Edits to a minibinder directed at a Clostridium tyrobutyricum protein

The target was the phage integrase SAM-like domain-containing protein of Clostridium tyrobutyricum, possibly a single domain of it.

Target sequence: MRRERIELAKIKQDKTFQKGFEEFILYCRAKNLRETTIKHYKTIMRHVVYKFFKPSTKIRIITPKTIEQFILFLKTNTKENQTSINTAVITLRAILYYFMKLDYMENFKIHSLKVDKKVIETYTDAELQLLLKKPNIKNCTFLE

Starting binder: SFAELFDDMAKFIIKNMGITKAQFRAMFERYKVERGLEGMPEEDALDEFYDFAMRRHFGVDDDQ

Predicted starting complex, target first:
Amino acid sequence: MRRERIELAKIKQDKTFQKGFEEFILYCRAKNLRETTIKHYKTIMRHVVYKFFKPSTKIRIITPKTIEQFILFLKTNTKENQTSINTAVITLRAILYYFMKLDYMENFKIHSLKVDKKVIETYTDAELQLLLKKPNIKNCTFLE
Amino acid sequence: SFAELFDDMAKFIIKNMGITKAQFRAMFERYKVERGLEGMPEEDALDEFYDFAMRRHFGVDDDQ
Repeated sequence: MRRERIELAKIKQDKTFQKGFEEFILYCRAKNLRETTIKHYKTIMRHVVYKFFKPSTKIRIITPKTIEQFILFLKTNTKENQTSINTAVITLRAILYYFMKLDYMENFKIHSLKVDKKVIETYTDAELQLLLKKPNIKNCTFLE
Repeated sequence: SFAELFDDMAKFIIKNMGITKAQFRAMFERYKVERGLEGMPEEDALDEFYDFAMRRHFGVDDDQ
């Protein structure tokens, strides 16, 4: 009894992104999703999602910050257009909510629109140093 | 486009919830009214509805 509870908790903590995705695919097949739909999801994972989330990544480390970094990565480090980014995020959200159901990761709401303009508003290191030296002139929202 | 986004979002939910596309659309329109989202860009409102529907479907909303 006690060893079985500890063993289950270790399995949930050690679940990798790749193994979790394989379980999601089995779930989809049990719900009679078409194989062409499943192949489409696999293609999105290989070509877009795994560029950021390594297959060996432990699901338990995924946080809201991780999702923001993923969206930023797609916008800044790839040539994906907005439609492709949207499709990848839609698919990933379904997979992550499945993981949350299984307690593989923290339960949180996923917000896909949060990061659009923050990169453009980032100050250079020199500008940031100047702002930190003049606290009375401007409110520095990044420090608050 | 909105139509493409709607279709992509609906595919998983329609199959797993056993509802029609028309029912999913009607739920979206009702959600917009009930949550006061009519002034929001329609794609943003759809994004909020998708999140709500997925969280309800998997039983991961905040009720524990």

All structures and binding outcomes were predicted from models of the target–binder complex, and none was measured.

(1) In the L5N variant, predicted recognition of the target was poorer than in the parent, the starting binder. Leu5, in the binder's first helix, had rested against target Asn86 and Ile90. The variant could not be placed reliably on the target, perhaps because a polar amide is a poor partner for the aliphatic side chain of Ile90. Leu5 was retained.

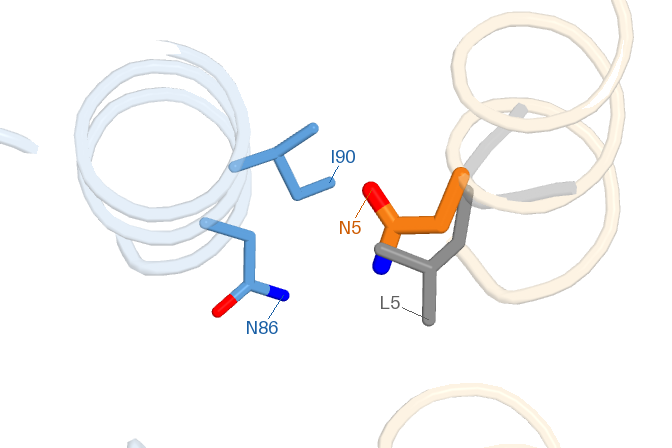
L5N laid onto the parent's pose near target Asn86 and Ile90, with the old side chain in gray, the new one in orange and target residues in blue. Only one of the repeated predictions is pictured each time, with dashes for its possible hydrogen bonds; only those that persist from model to model count as bonds in the text.

(2) The R55E variant showed greatly reduced predicted binding. Arg55, in the third helix, had lain against target Tyr97 and Lys109 and hydrogen-bonded to Asn107 and the Phe108 backbone. No dependable model of the new complex emerged. Glutamate is shorter and cannot donate hydrogen bonds, which probably outweighed any attraction to Lys109. The edit was dropped.

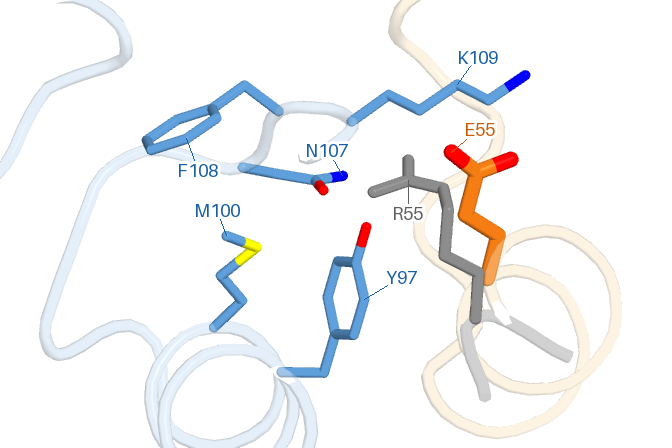
R55E laid onto the parent's pose, with target Tyr97, Asn107, Phe108 and Lys109.

(3) In this binder, E4V+D8E did not appreciably alter predicted binding. In the first helix, Glu4 had only grazed target Thr83, and Val4 made no consistent contact. Asp8 had hydrogen-bonded to target Thr87, whereas Glu8 merely brushed Thr87 and Ile90 as the binder shifted position. The effects of the two edits could not be separated, and the parent was kept.

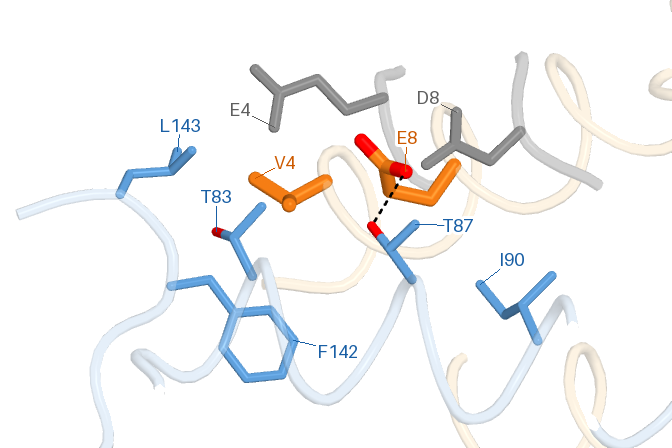
E4V+D8E with target Thr83, Thr87 and Ile90.

(4) The L5M+D47Y change seemed to hurt predicted binding severely. Leu5 had contacted target Asn86 and Ile90, while Asp47, in the third helix, had formed a salt bridge and a backbone hydrogen bond with target Arg93 and a hydrogen bond with Ser112. The variant's placement was uncertain. Losing the carboxylate beside Arg93 was a plausible cause, although L5M may have contributed. Neither edit was kept.

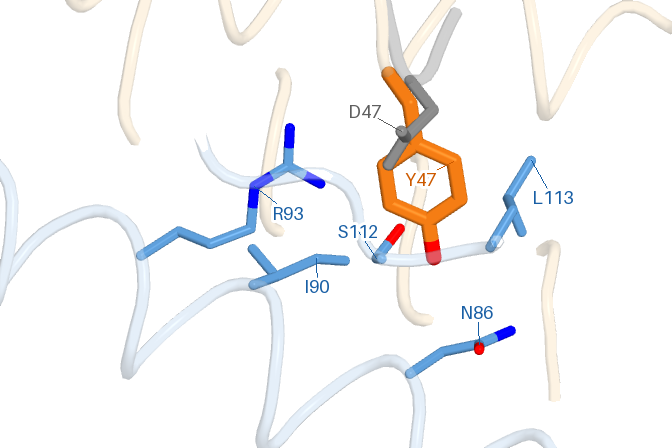
D47Y laid onto the parent's pose, with target Ile90, Arg93 and Ser112.

(5) With M54L, the modelled complex seemed more tightly bound. Met54, in the third helix, had sat against target Ala94 and Tyr97, and Leu54 kept these contacts while also reaching Arg93. Elsewhere, binder Glu43 and Glu48 gained salt bridges to target Lys114 and Lys109, respectively, and binder Val60 met Tyr97. The branched, less flexible leucine may have seated the helix more snugly on this patch. This variant became the parent.

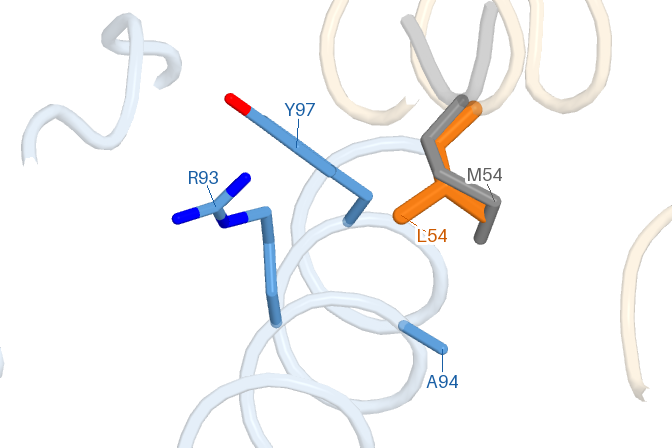
M54L with target Arg93, Ala94 and Tyr97.

(6) Predicted binding with D47F+R55S worsened sharply. In the parent, Asp47 had paired with target Arg93 and touched Leu113, and Arg55 had lain along target Tyr97 and Lys109 while hydrogen-bonding to the Phe108 backbone. The variant had no well-defined binding mode. Phenylalanine cannot form a salt bridge and serine lacks arginine's reach, so either edit could have been responsible. Both were discarded.

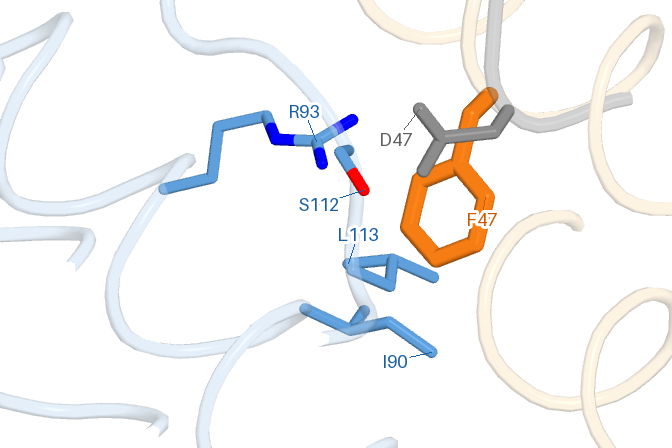
D47F laid onto the parent's pose, with target Arg93, Ser112 and Leu113.

(7) In the L54F variant, predicted recognition of the target was far poorer than in the parent. Leu54 had fitted against target Arg93, Ala94 and Tyr97, but with phenylalanine the binder could not be positioned with confidence. A site that accommodated methionine and leucine was probably too cramped for a rigid aromatic ring. Leu54 stayed.

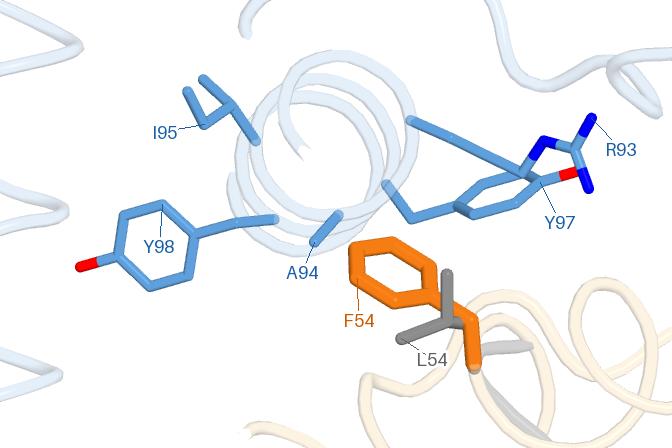
L54F laid onto the parent's pose, with target Arg93, Ala94, Tyr97 and Tyr98.

(8) The M9Q variant showed much weaker predicted binding. Met9, in the first helix, had contacted target Ile90 and Leu113, and the variant yielded no reliable complex. Glutamine is similar to methionine in length, so the loss probably came from setting a polar amide against hydrophobic side chains. The edit was not adopted.

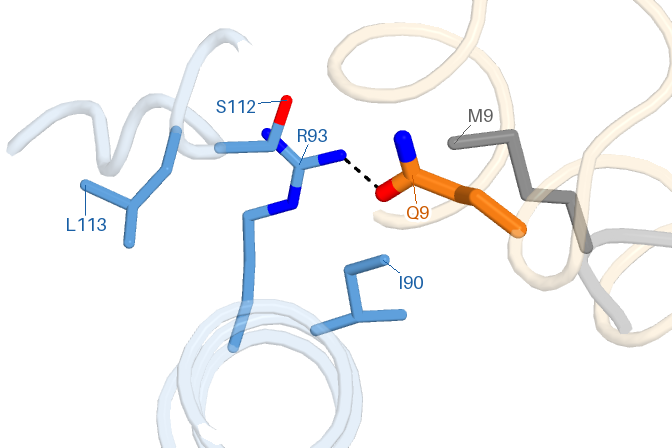
M9Q with target Ile90, Arg93 and Leu113.

(9) In this binder, D8E boosted predicted binding greatly. Asp8 had hydrogen-bonded to target Thr87. Glu8 instead hydrogen-bonded to His40 and Thr91 and lay against His40, Thr87 and Ile90. Binder Lys11 also gained contacts with target Thr37 and His40, as did binder Phe12 with target Cys28. The extra methylene apparently brought the carboxylate within reach of new partners. The same edit had given no gain in variant 3, where it was paired with E4V and preceded M54L, so its benefit probably depended on context. D8E was carried into the new parent.

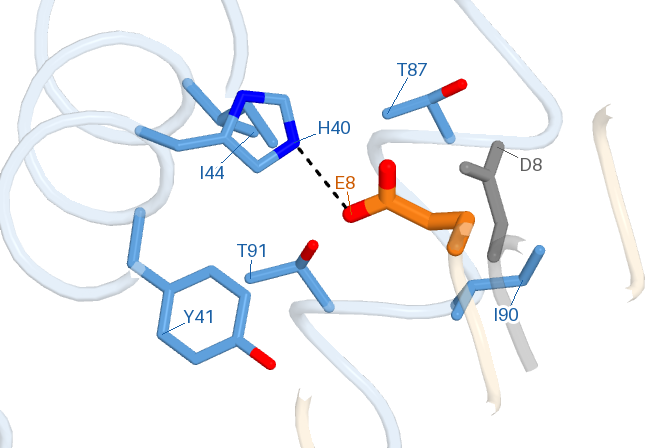
D8E with target His40, Thr87, Ile90 and Thr91.

(10) The D51E change seemed to hurt predicted binding badly. Asp51, in the third helix, had hydrogen-bonded to target Tyr97 and touched Arg93, Tyr97 and Lys109. Glu51 kept the Tyr97 bond, formed a salt bridge with Arg93 and hydrogen-bonded to the Ile110 backbone. Binder Lys11 gained a hydrogen bond to target His40 but left Thr37, and binder Glu48 lost its salt bridge to target Lys109. These mixed changes did not explain so large a decline. Asp51 was retained.

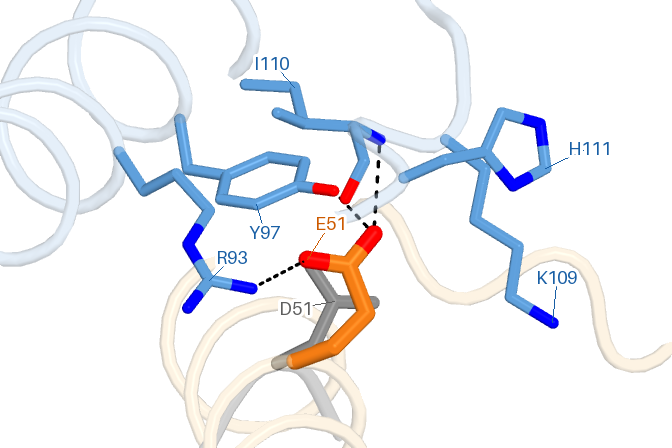
D51E with target Arg93, Tyr97, Lys109 and Ile110.

(11) With K11Y+L54F, the modelled complex seemed far more loosely bound. Lys11, in the first helix, had rested on target Thr37 and His40, and Leu54 on target Arg93, Ala94 and Tyr97. No trustworthy pose was obtained. Because L54F alone had been very damaging in variant 7, the result said little about tyrosine at position 11. The parent was unchanged.

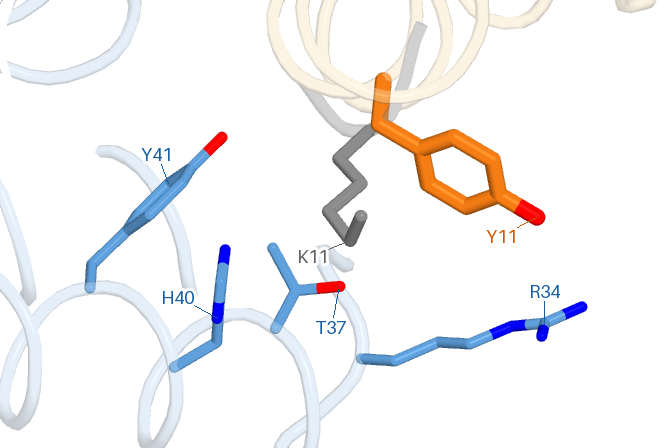
K11Y laid onto the parent's pose, with target Thr37, His40 and Tyr41.

(12) Predicted binding with N16M+F58Y improved. In the first helix, Asn16 had touched target Lys31, and Met16 extended to Tyr27 as well. In the third, Tyr58 kept the contacts of Phe58 with target Tyr27, Tyr97, Tyr98 and Lys101, and it also reached Ala94, hydrogen-bonding to its backbone. Binder Phe12 gained contact with target Leu33 but lost contact with Cys28 and a backbone hydrogen bond to Tyr41, while binder Asp51 lost its packing against target Arg93. The added nonpolar surface, the new hydroxyl or both could have produced the gain. Both edits were carried forward.

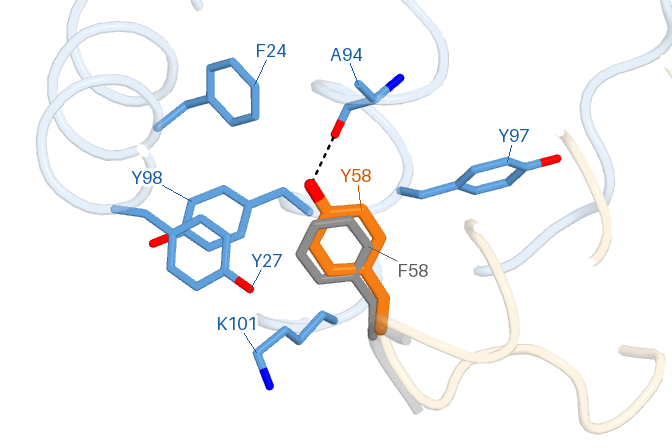
F58Y with target Tyr27, Ala94, Tyr97, Tyr98 and Lys101.

(13) In the K11A+E48I variant, predicted recognition of the target fell far below that of the parent. Lys11 had covered target Thr37 and His40, and Glu48, in the third helix, had formed a salt bridge with target Lys109. The variant's pose was unresolved. Alanine offers little contact surface and isoleucine no charge, so either loss may have mattered. Both edits were set aside.

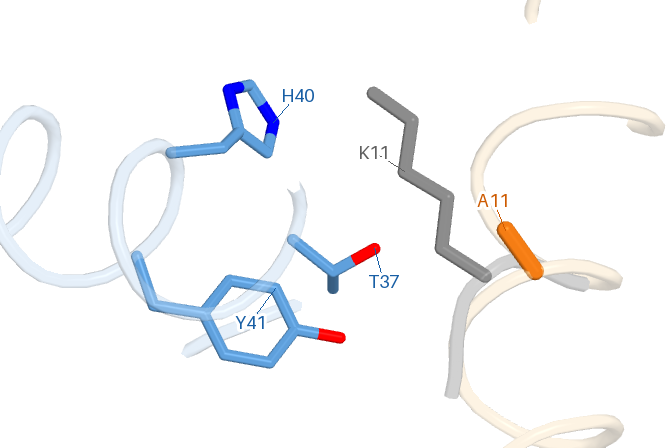
K11A laid onto the parent's pose, with target Thr37, His40 and Tyr41.

(14) The L54Q variant showed sharply reduced predicted binding. The contacts of Leu54 with target Arg93, Ala94 and Tyr97 gave way to a model too uncertain to interpret. Burying an amide there probably carried a desolvation cost. Together with the methionine and phenylalanine results, this suggested a site selective for both nonpolar character and shape. Leucine was kept.

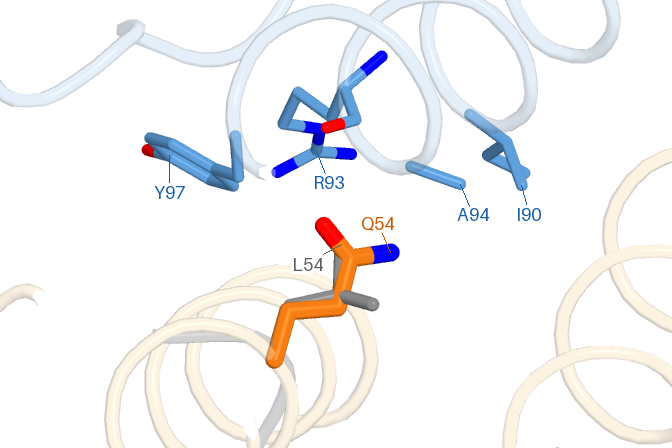
L54Q laid onto the parent's pose, with target Ile90, Arg93, Ala94 and Tyr97.

(15) In this binder, D51M+Y58R reduced predicted binding drastically. Asp51 had formed a salt bridge with target Arg93 and a hydrogen bond with Tyr97, and Tyr58 had nestled among target Tyr27, Ala94, Tyr97, Tyr98 and Lys101. The variant could not be placed reliably. Removing the carboxylate and putting a positive charge near Lys101 were both plausible liabilities, but neither was tested alone. The parent was kept.

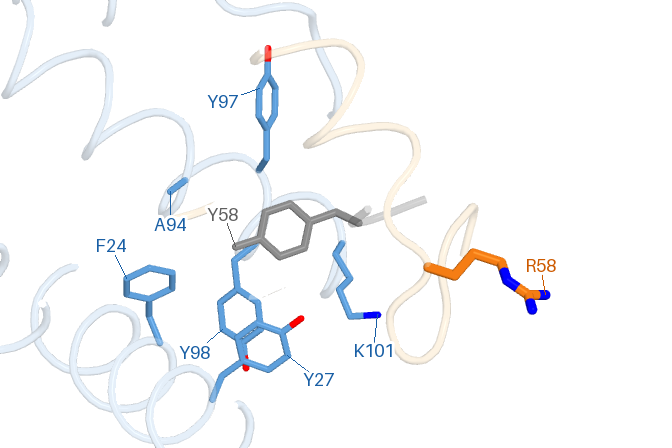
Y58R laid onto the parent's pose, with target Tyr27, Tyr97, Tyr98 and Lys101.

(16) The E48Y change seemed to hurt predicted binding greatly. Glu48 had paired with target Lys109, whereas Tyr48, in a shifted pose, lay against target His111, Val115 and Ile120 and hydrogen-bonded to the Asp116 backbone. Binder Met16, Met27 and Glu34 gained contacts with target Cys28, Phe142 and Leu131, respectively. However, binder Leu5 left target Asn86, and binder Glu8 and Lys11 lost their packing on target His40. The new contacts apparently did not compensate, and the salt bridge may have helped hold the original arrangement. Glu48 was retained.

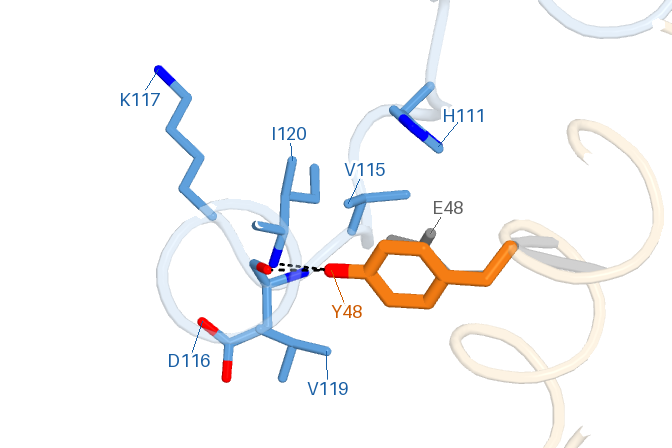
E48Y with the parent laid onto the new pose, beside target His111, Val115, Asp116 and Ile120.

(17) With E8R, the modelled complex seemed much more loosely bound. Glu8 had hydrogen-bonded to target His40 and lain against His40, Thr87 and Ile90. The arginine variant had no dependable pose, probably because its bulkier, positive side chain could not accept hydrogen bonds as the carboxylate did. The edit was discarded.

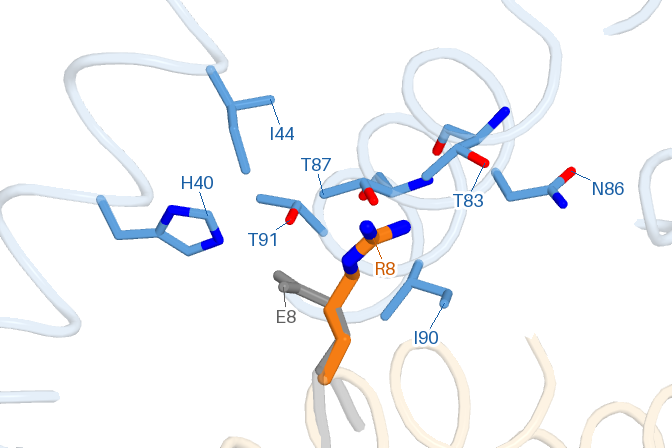
E8R laid onto the parent's pose, with target His40, Thr87, Ile90 and Thr91.

The best design was variant 12, which carried D8E+N16M+M54L+F58Y. Its interface was modelled with confidence, and its predicted binding was far better than that of the starting binder.

Final binder: SFAELFDEMAKFIIKMMGITKAQFRAMFERYKVERGLEGMPEEDALDEFYDFALRRHYGVDDDQ

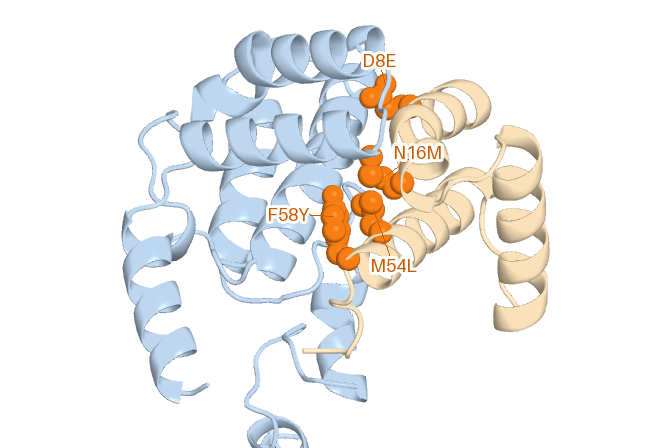
The whole final complex, with the target in pale blue, the binder in pale orange and side chains that differ from the start as orange spheres.

The predictions favored a binder that met this target with its first and third helices. In the first, they favored nonpolar Leu5 and Met9 by target Asn86 and Ile90, and a glutamate at position 8, long enough to reach target His40. Binder Lys11 covered target Thr37 and His40, and binder Phe12, which was never varied, lay against target Phe24, Leu33, Tyr41 and Ala94.

In the third helix, the predictions favored a medium-sized aliphatic residue at position 54, with leucine the best of those tried against target Arg93, Ala94 and Tyr97. They also favored Tyr58 among the target's tyrosines, though only as tested together with Met16. Binder Tyr50 and His57, both unedited, hydrogen-bonded to the target's Ile90 backbone and Tyr27, respectively. Acidic Asp47, Glu48 and Asp51 complemented target Arg93 and Lys109, and the long Arg55 lay along target Tyr97 and Lys109.

Among single edits, the predictions disfavored amides at binder positions 5, 9 and 54, aromatic rings at 48 and 54, charge reversal at 8 and 55, and lengthening Asp51 to glutamate. Aromatic residues at 47 also fared poorly, though only in paired edits.